# Reading mutations at a nanobody interface with YbgC

The target is the acyl-CoA thioester hydrolase YbgC from Planctomycetota, possibly a single domain of it.

Target sequence: MLTGEIQIRVRYAETDRMGLLHHANYLVYFEQARTELLRGRHASYKELEDQGYFLVVAKAEVKFKNPAHYDDVLTIRTTVTRTSAVRLEHKYEVFRDGVLITEGATTLACVGRDGKLREMPQWLSETK

Starting nanobody (VHH): DVQLVESGGGLVQAGGSLRLSCAASGFTFSKYMMYWGRQAPGKGREWVSFINPDGNFKAYASSVKGRFTISRDNAKNTLYLQMNNLKPEDTALYYCAKPFDPGGGAKDLSWGQGTQVTVSS

Computed backbone of the complex, before any changes:
């Protein structure tokens, strides 16, 4: 399965007054991670969108085990867990100093400019 | 002119280590996602690893994950591949590559000449 890792330092602006990472920022980190994975393996989202293919988030889930703090360096391991003609699924494992602190998953659906489901290009749906 | 010059290959016993280097010139190295690929005798070229411009995103082919580490030094315009616990199936000509688009995309890579890695049992 296709897997990549990104290191992200938690910035002050991403934390609350107690220095804890706001939970919503994990979705931003996950988007960043899967975007880099697609870009390196295949093509940018811009190239897909220029061809009329749009990957939209249909489902997201996050399980929080331990908080992250301002200035922590997080490693986010992103794995493509499933591909089909119209869906792309990822899991996310967030580590601090090698300890798993948060897990996530997203389901993306491929749609056209009209917002209706559209089959992905074969090179994307057959991602390995 | 874009130039990618790989070095550091050689003959090594199984279980050994090698560090490959790729000296880049003729483009703004720090803006580009960079790739390692390899070609074993009688086989097609396959991707091995890639790294984003900042060096904070890395990915590996499943056959080398946990054994190989990609890195870059943007001040020296150099890409690296640390190869540990080498196996005979790692025997190949190793290439670094630059994508056409700085942001990446594996469809249109410019490859170097390669450096030979031979792993004896």
């Amino acid at each position: 399965m296709l897997t990549g890792e990104i290191q992200i330092r938690v910035r002050y602006a991403e934390t609350d007054r107690m220095g804890l990472l706001h939970h919503a920022n994990y979705l931003v980190y996950f988007e960043q991670a899967r975007t880099e994975l697609l870009r390196g393996r295949h093509a940018s989202y811009k190239e897909l969108e220029d061809q009329g293919y749009f990957l939209v988030v249909a489902k997201a889930e996050v399980k929080f085990k331990n908080p992250a703090h301002y200035d922590d360096v997080l490693t986010i391991r992103t794995t493509v867990t499933r591909t089909s003609a119209v869906r792309l699924e990822h899991k996310y494992e967030v580590f601090r100093d090698g300890v798993l602190i948060t897990e996530g998953a997203t389901t993306l659906a491929c749609v056209g400019r009209d917002g209706k489901l559209r089959e992905m290009p074969q090179w994307l749906s057959e991602t390995k | 002119d874009v130039q990618l010059v790989e070095s550091g290959g050689g003959l090594v016993q199984a279980g050994g280590s090698l560090r490959l280097s790729c000296a880049a010139s003729g483009f703004t190295f720090s803006k580009y996602m960079m790739y390692w690929g390899r070609q074993a005798p009688g086989k097609g070229r396959e991707w091995v690893s890639f790294i984003n411009p900042d060096g904070n995103f890395k990915a590996y082919a499943s056959s080398v994950k946990g054994r190989f580490t990609i890195s870059r030094d943007n001040a020296k315009n150099t890409l690296y591949l640390q190869m540990n616990n080498l196996k005979p199936e790692d025997t190949a000509l190793y290439y670094c590559a630059k994508p056409f688009d700085p942001g990446g995309g594996a469809k249109d890579l410019s490859w170097g000449q390669g450096t030979q890695v031979t792993v004896s049992s």

Numbering is sequential along each chain. The target's site comprises a strand (T3 to Q7), a helix (A33 to H42), adjoining loop residues and nearby W123. Initially, the binder's CDR2 lies along the strand and against the helix, while CDR1, CDR3 and framework W47 meet the helix near its end.

All structures and binding effects described here are computed, not measured. Each mutant is built from and compared with the reference, the best design so far.

## Mutant 1: P102->E + G103->S + K107->R

In the binder's CDR3, P102 has no lasting contact, G103 hydrogen-bonds through its backbone to target R39, and K107 grazes target W123. Predicted binding is greatly improved, and this mutant becomes the reference.

R107 rests against target H42 and W123 and forms a backbone hydrogen bond with H42. S103 keeps the existing bond, and E102 stays free. The backbone bond from binder G105 to target R39 passes to binder A106, binder Y35 also bonds to R39, and binder D101 no longer sits near the similarly charged target E47. Arginine's flat guanidinium group suits aromatic neighbors and may explain the gain, although no mutation is tested alone.

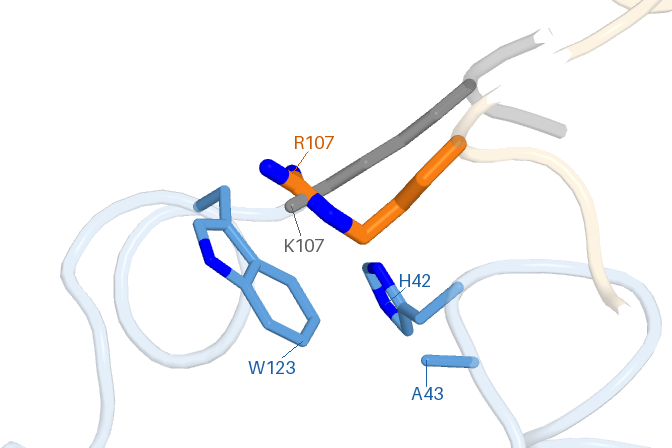
K107->R beside target H42, A43 and W123, with the old side chain gray, the new one orange and target residues blue. Only one of the repeated predictions is pictured each time, with dashes for its possible hydrogen bonds; a bond that most other predictions lack is treated as absent in the text.

## Mutant 2: A106->P + R107->D

Binder A106 makes backbone hydrogen bonds with target R39 and H42 and touches R41, while binder R107 engages target H42 and W123. The calculation disfavors the pair, so the reference stands.

P106 lies against target G40, R41 and H42 without alanine's bonds, and D107 has no stable contact. Proline lacks a backbone NH, and aspartate is probably too short to cover the aromatic rings. This mutant alone cannot separate those effects.

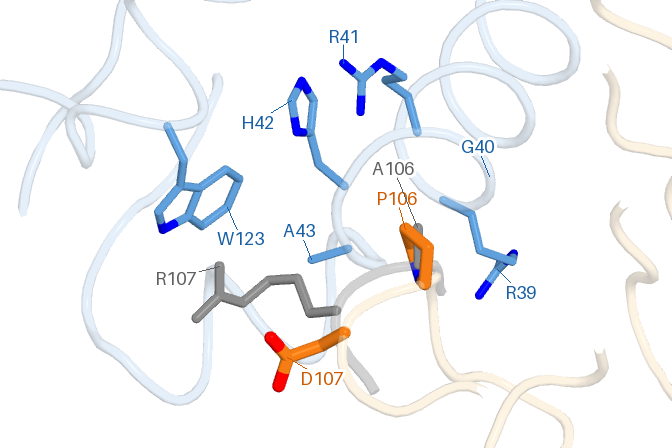
A106->P + R107->D with target R39 to A43 and W123.

## Mutant 3: F50->A + R107->I

CDR2's F50 sits against target G40 and R41, and binder R107 against target H42 and W123. Predicted binding is sharply reduced.

The binder cannot be placed reliably, so its new contacts are unknown. Glycine leaves the target helix's backbone exposed, and a broad ring plausibly covers it better than alanine. Isoleucine may also be a poor substitute for arginine's long, flat-ended side chain.

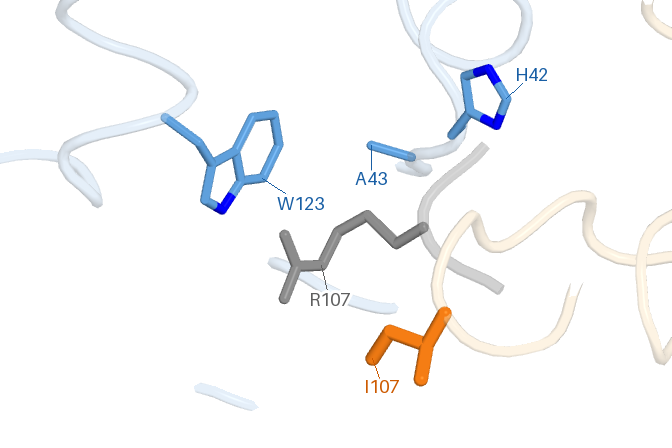
R107->I near target H42, A43 and W123.

## Mutant 4: Y35->H + A59->V + R107->Q

CDR1's Y35 hydrogen-bonds to the backbone of target R39 and G40. CDR2's A59 brushes target T3, G4 and L37, and binder R107 meets target H42 and W123. This combination is strongly disfavored by the calculation.

No dependable arrangement emerges. Histidine may fall short of the backbone that tyrosine's hydroxyl reaches, and glutamine lacks arginine's charge.

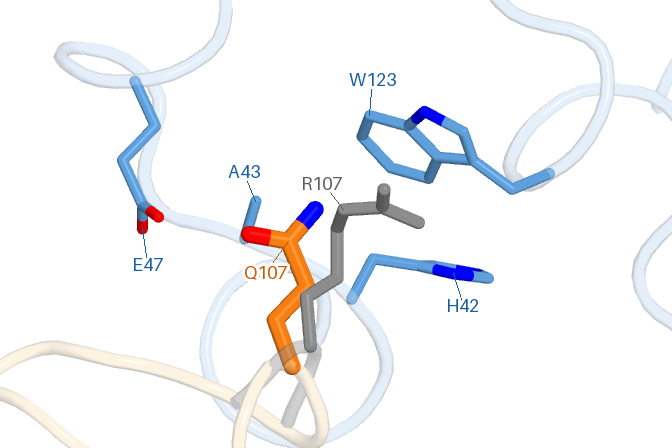
R107->Q, overlaid on the reference pose, with target H42, E47 and W123.

## Mutant 5: F50->N + G104->T + R107->S

Binder F50 covers target G40 and R41, binder G104 skims target R39 and E47, and binder R107 leans on target H42 and W123. Predicted binding falls steeply.

The modelled complex is uncertain. Replacing large contact side chains with small polar ones probably removes useful surface, and threonine's part is unclear.

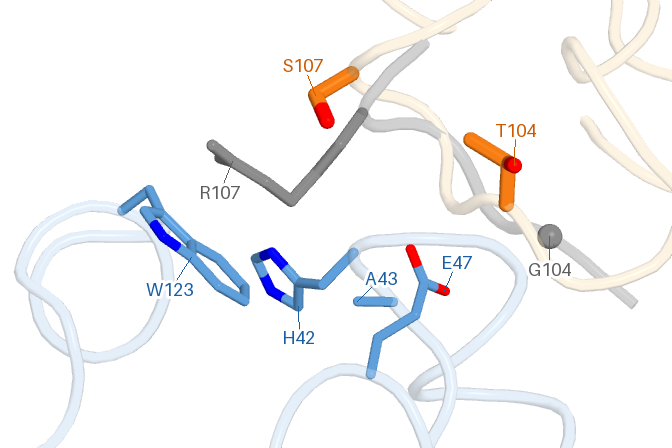
G104->T + R107->S, overlaid on the reference pose, with target H42, E47 and W123.

## Mutant 6: F50->N + N56->L + G104->K

Binder F50 contacts the target helix, CDR2's N56 hydrogen-bonds to the backbone of target Q7, and binder G104 lies lightly against target R39 and E47. The calculation heavily disfavors the result.

Keeping binder R107 is not enough to give a trustworthy pose. Losing the ring may again matter, and leucine cannot make asparagine's side-chain hydrogen bond.

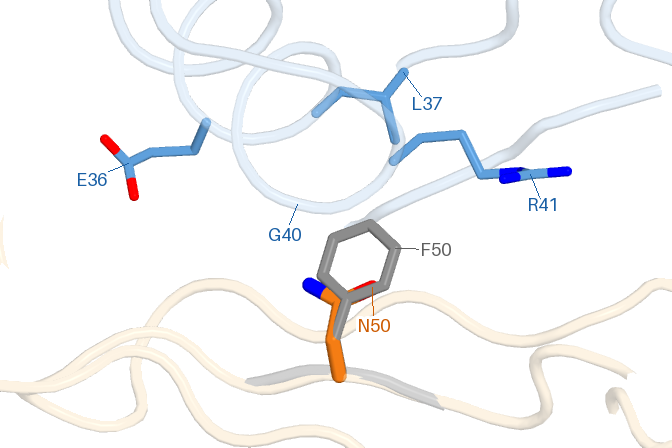
F50->N, overlaid on the reference pose, with target E36, L37, G40 and R41.

## Mutant 7: Y35->N + F57->Y + A59->R

Binder Y35 bonds to the target helix's backbone. Binder F57 nestles between the target's strand (G4, E5, I6) and helix (A33, E36, L37), with binder A59 at the edge of that groove. Predicted binding is much reduced.

The new contacts cannot be established. A hydroxyl may be costly to bury in this largely nonpolar setting, though the shorter asparagine or bulkier arginine could equally be responsible.

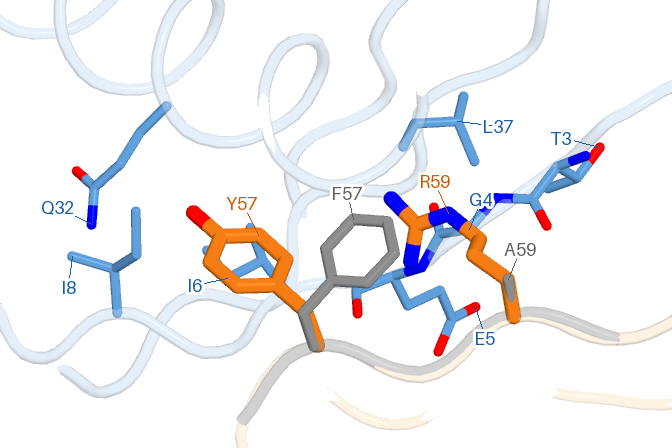
F57->Y + A59->R, overlaid on the reference pose, with target T3 to I6 and L37.

## Mutant 8: P53->G + A106->P

CDR2's P53 has no persistent contact, and binder A106 bonds to the backbone of target R39 and H42. Predicted binding is essentially unchanged, and the reference is kept.

G53 stays free, and P106 presses against target G40, R41 and H42, perhaps offsetting its lost hydrogen bonds. Binder R107 loses its hold on target H42 but retains W123. Because proline is tolerated here, R107->D becomes the likelier cause of the decline in mutant 2.

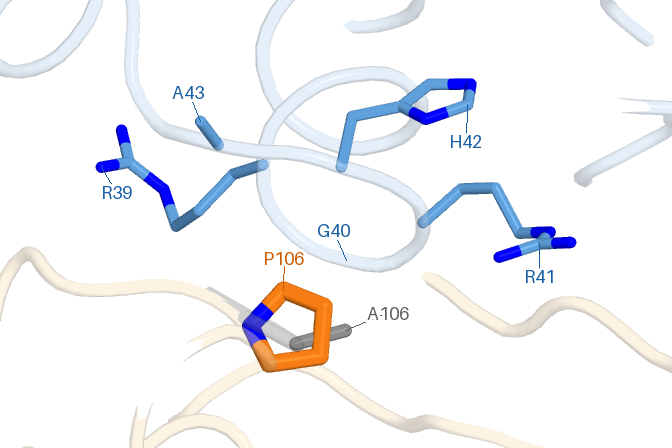
A106->P beside target R39 to A43.

## Mutant 9: S103->G + G104->F + R107->E

Binder S103 bonds to target R39, binder G104 grazes target R39 and E47, and binder R107 contacts target H42 and W123. The mutant is strongly disfavored by the calculation.

Its placement is unresolved. Glutamate reverses a charge not far from target E47, and phenylalanine may crowd the glycine-rich loop.

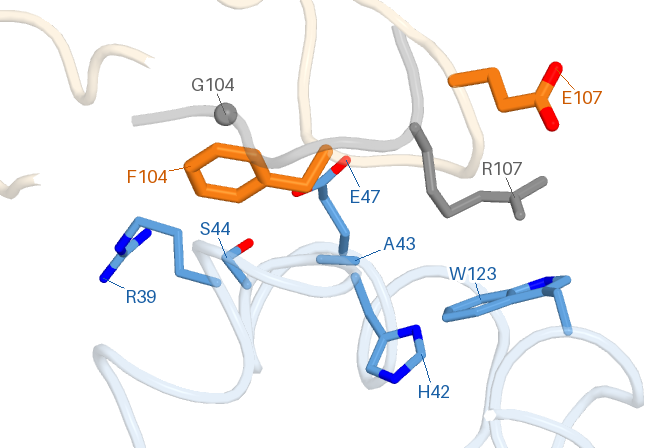
G104->F + R107->E, overlaid on the reference pose, with target R39, H42, E47 and W123.

## Mutant 10: F50->S + N56->M + G105->D

Binder F50 rests on target G40 and R41, binder N56 bonds to target Q7, and binder G105 brushes target R39, H42, A43 and E47. A large drop in predicted binding follows.

With no reliable complex, explanations are tentative: CDR2 loses a ring and an amide, while the new aspartate could repel target E47.

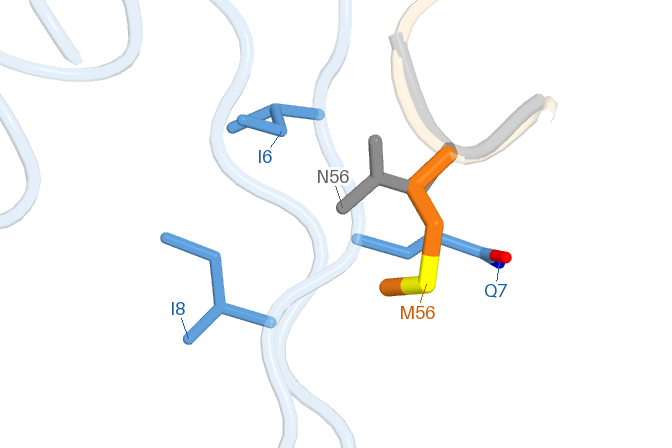
N56->M, overlaid on the reference pose, with target I6, Q7 and I8.

## Mutant 11: F50->L + N56->R + F57->Q

Within CDR2, F50 meets the target's helix, N56 its strand, and F57 the groove between them. Predicted binding is greatly reduced.

The binder finds no convincing position, even with CDR3 intact. Removing both rings probably undermines the nonpolar contact, although arginine's effect cannot be separated out.

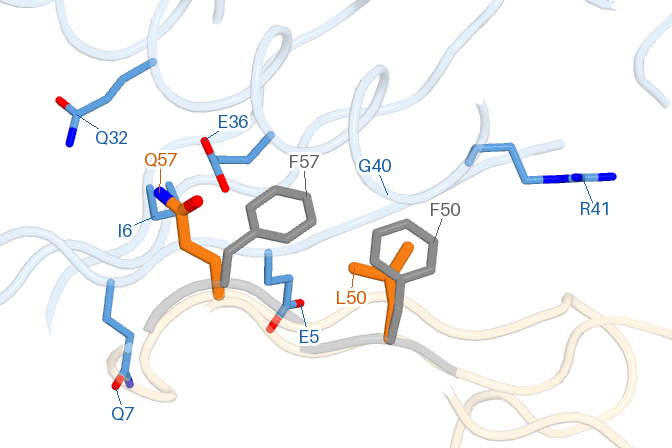
F50->L + F57->Q, overlaid on the reference pose, with target E5, I6, E36, G40 and R41.

## Mutant 12: N52->Y + G104->A

CDR2's N52 only just reaches target E36, and binder G104 has similarly faint contact with target R39 and E47. The calculation strongly disfavors this pair.

Y52 lies against target E36 and hydrogen-bonds to it, while A104 has no lasting contact. Binder Y60 and S62 gain bonds to target T3 and M1, respectively. However, binder M33 and Y35 lose contacts with target R39, and Y35 no longer rests on target G40. The binder may have shifted away from the helix end, at a cost the new bonds do not repay.

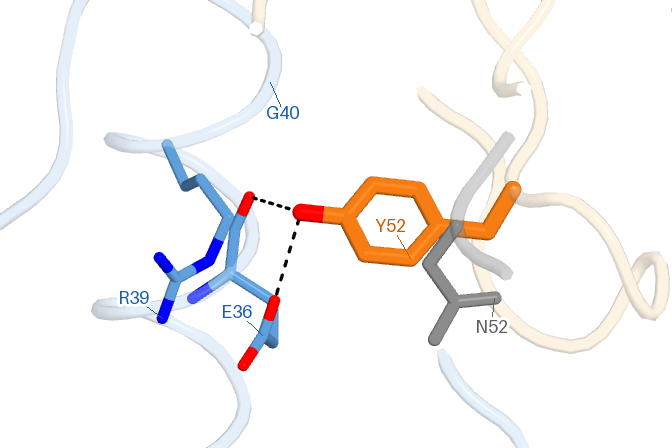
N52->Y with target E36, R39 and G40.

## Mutant 13: N56->H + A106->P + R107->E

Binder N56 bonds to target Q7, while binder A106 and R107 hold the helix end and target W123. Predicted binding is reduced by a wide margin.

H56 keeps the backbone pairing with Q7 but loses the side-chain bond. P106 sits against the helix without its predecessor's bonds, and E107 makes no stable contact. The decline exceeds that of the similar mutant 2, suggesting that the N56 amide matters, though the acidic residue also differs.

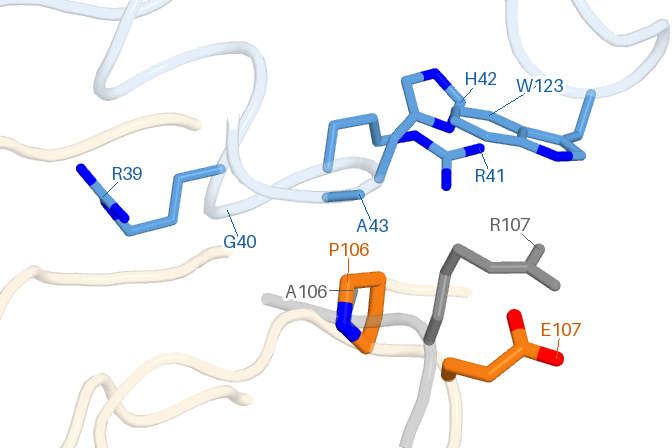
A106->P + R107->E with target R39 to A43 and W123.

## Mutant 14: F57->Y + A106->V + R107->S

Binder F57 occupies the target's groove, A106 adjoins its helix end, and R107 touches target H42 and W123. This set is heavily disfavored by the calculation.

The pose is too uncertain to interpret. An added hydroxyl in the groove, a branched residue against the helix and the missing arginine are all possible causes.

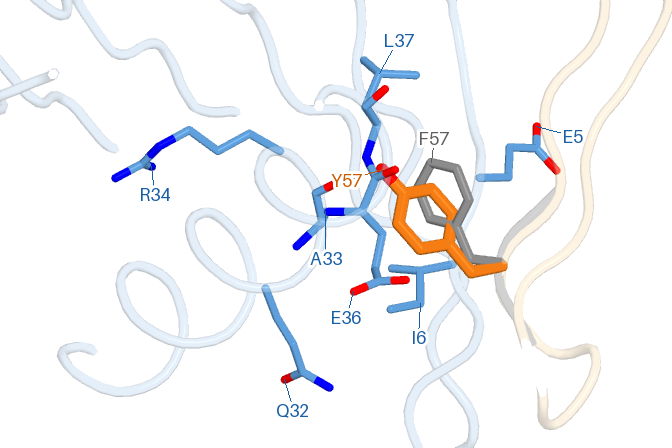
F57->Y, overlaid on the reference pose, with target I6, A33, E36 and L37.

## Mutant 15: F100->L + A106->G

CDR3's F100 has no sustained contact, while binder A106 bonds to the backbone of target R39 and H42 and touches R41. Predicted binding is improved, and both mutations enter the reference.

G106 keeps those backbone bonds and also bonds to target G40. It gives up the R41 contact, binder Y35 loses its bond to target R39, and binder F57 loses contact with target A33. Glycine's flexibility may let the loop follow the helix end more closely. L100 remains off the interface, so contacts cannot explain any contribution it makes.

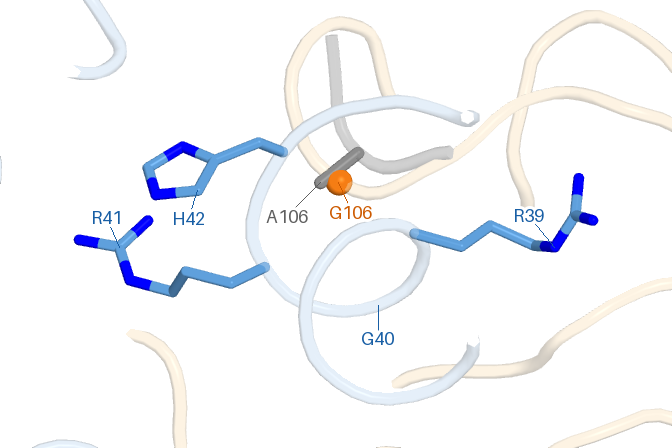
A106->G with target R39, G40, R41 and H42.

## What the predictions favor

The best design is mutant 15, carrying F100->L + P102->E + G103->S + A106->G + K107->R. Its predicted binding is far better than the start's, and its interface is modelled with confidence.

Final nanobody: DVQLVESGGGLVQAGGSLRLSCAASGFTFSKYMMYWGRQAPGKGREWVSFINPDGNFKAYASSVKGRFTISRDNAKNTLYLQMNNLKPEDTALYYCAKPLDESGGGRDLSWGQGTQVTVSS

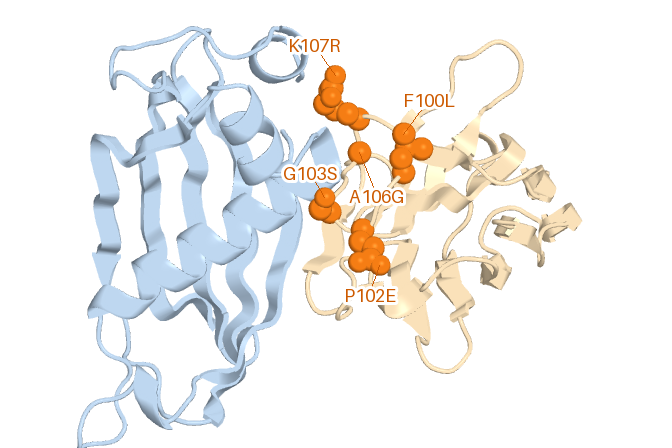
The final complex, with the target pale blue, the binder pale orange and side chains that differ from the start as orange spheres.

Along the target's strand, the predictions favor backbone pairing through binder N56 and K58, with asparagine's amide also bonding to target Q7. Against the helix they favor aromatic binder residues: F57 in the groove, F50 over target G40 and R41, and Y35 offering its hydroxyl to the backbone. Binder M33 and W47 add contacts but are untested.

At the helix end, they favor a small, flexible residue at binder position 106 and arginine at 107, against target H42 and W123. Glycine is the safest choice at binder position 104, since every mutant replacing it is disfavored.

They argue against shrinking the interface rings or making them more polar, replacing binder N56 or R107, and adding bulk at binder position 52. Because every mutant combines mutations, each of these preferences remains an inference.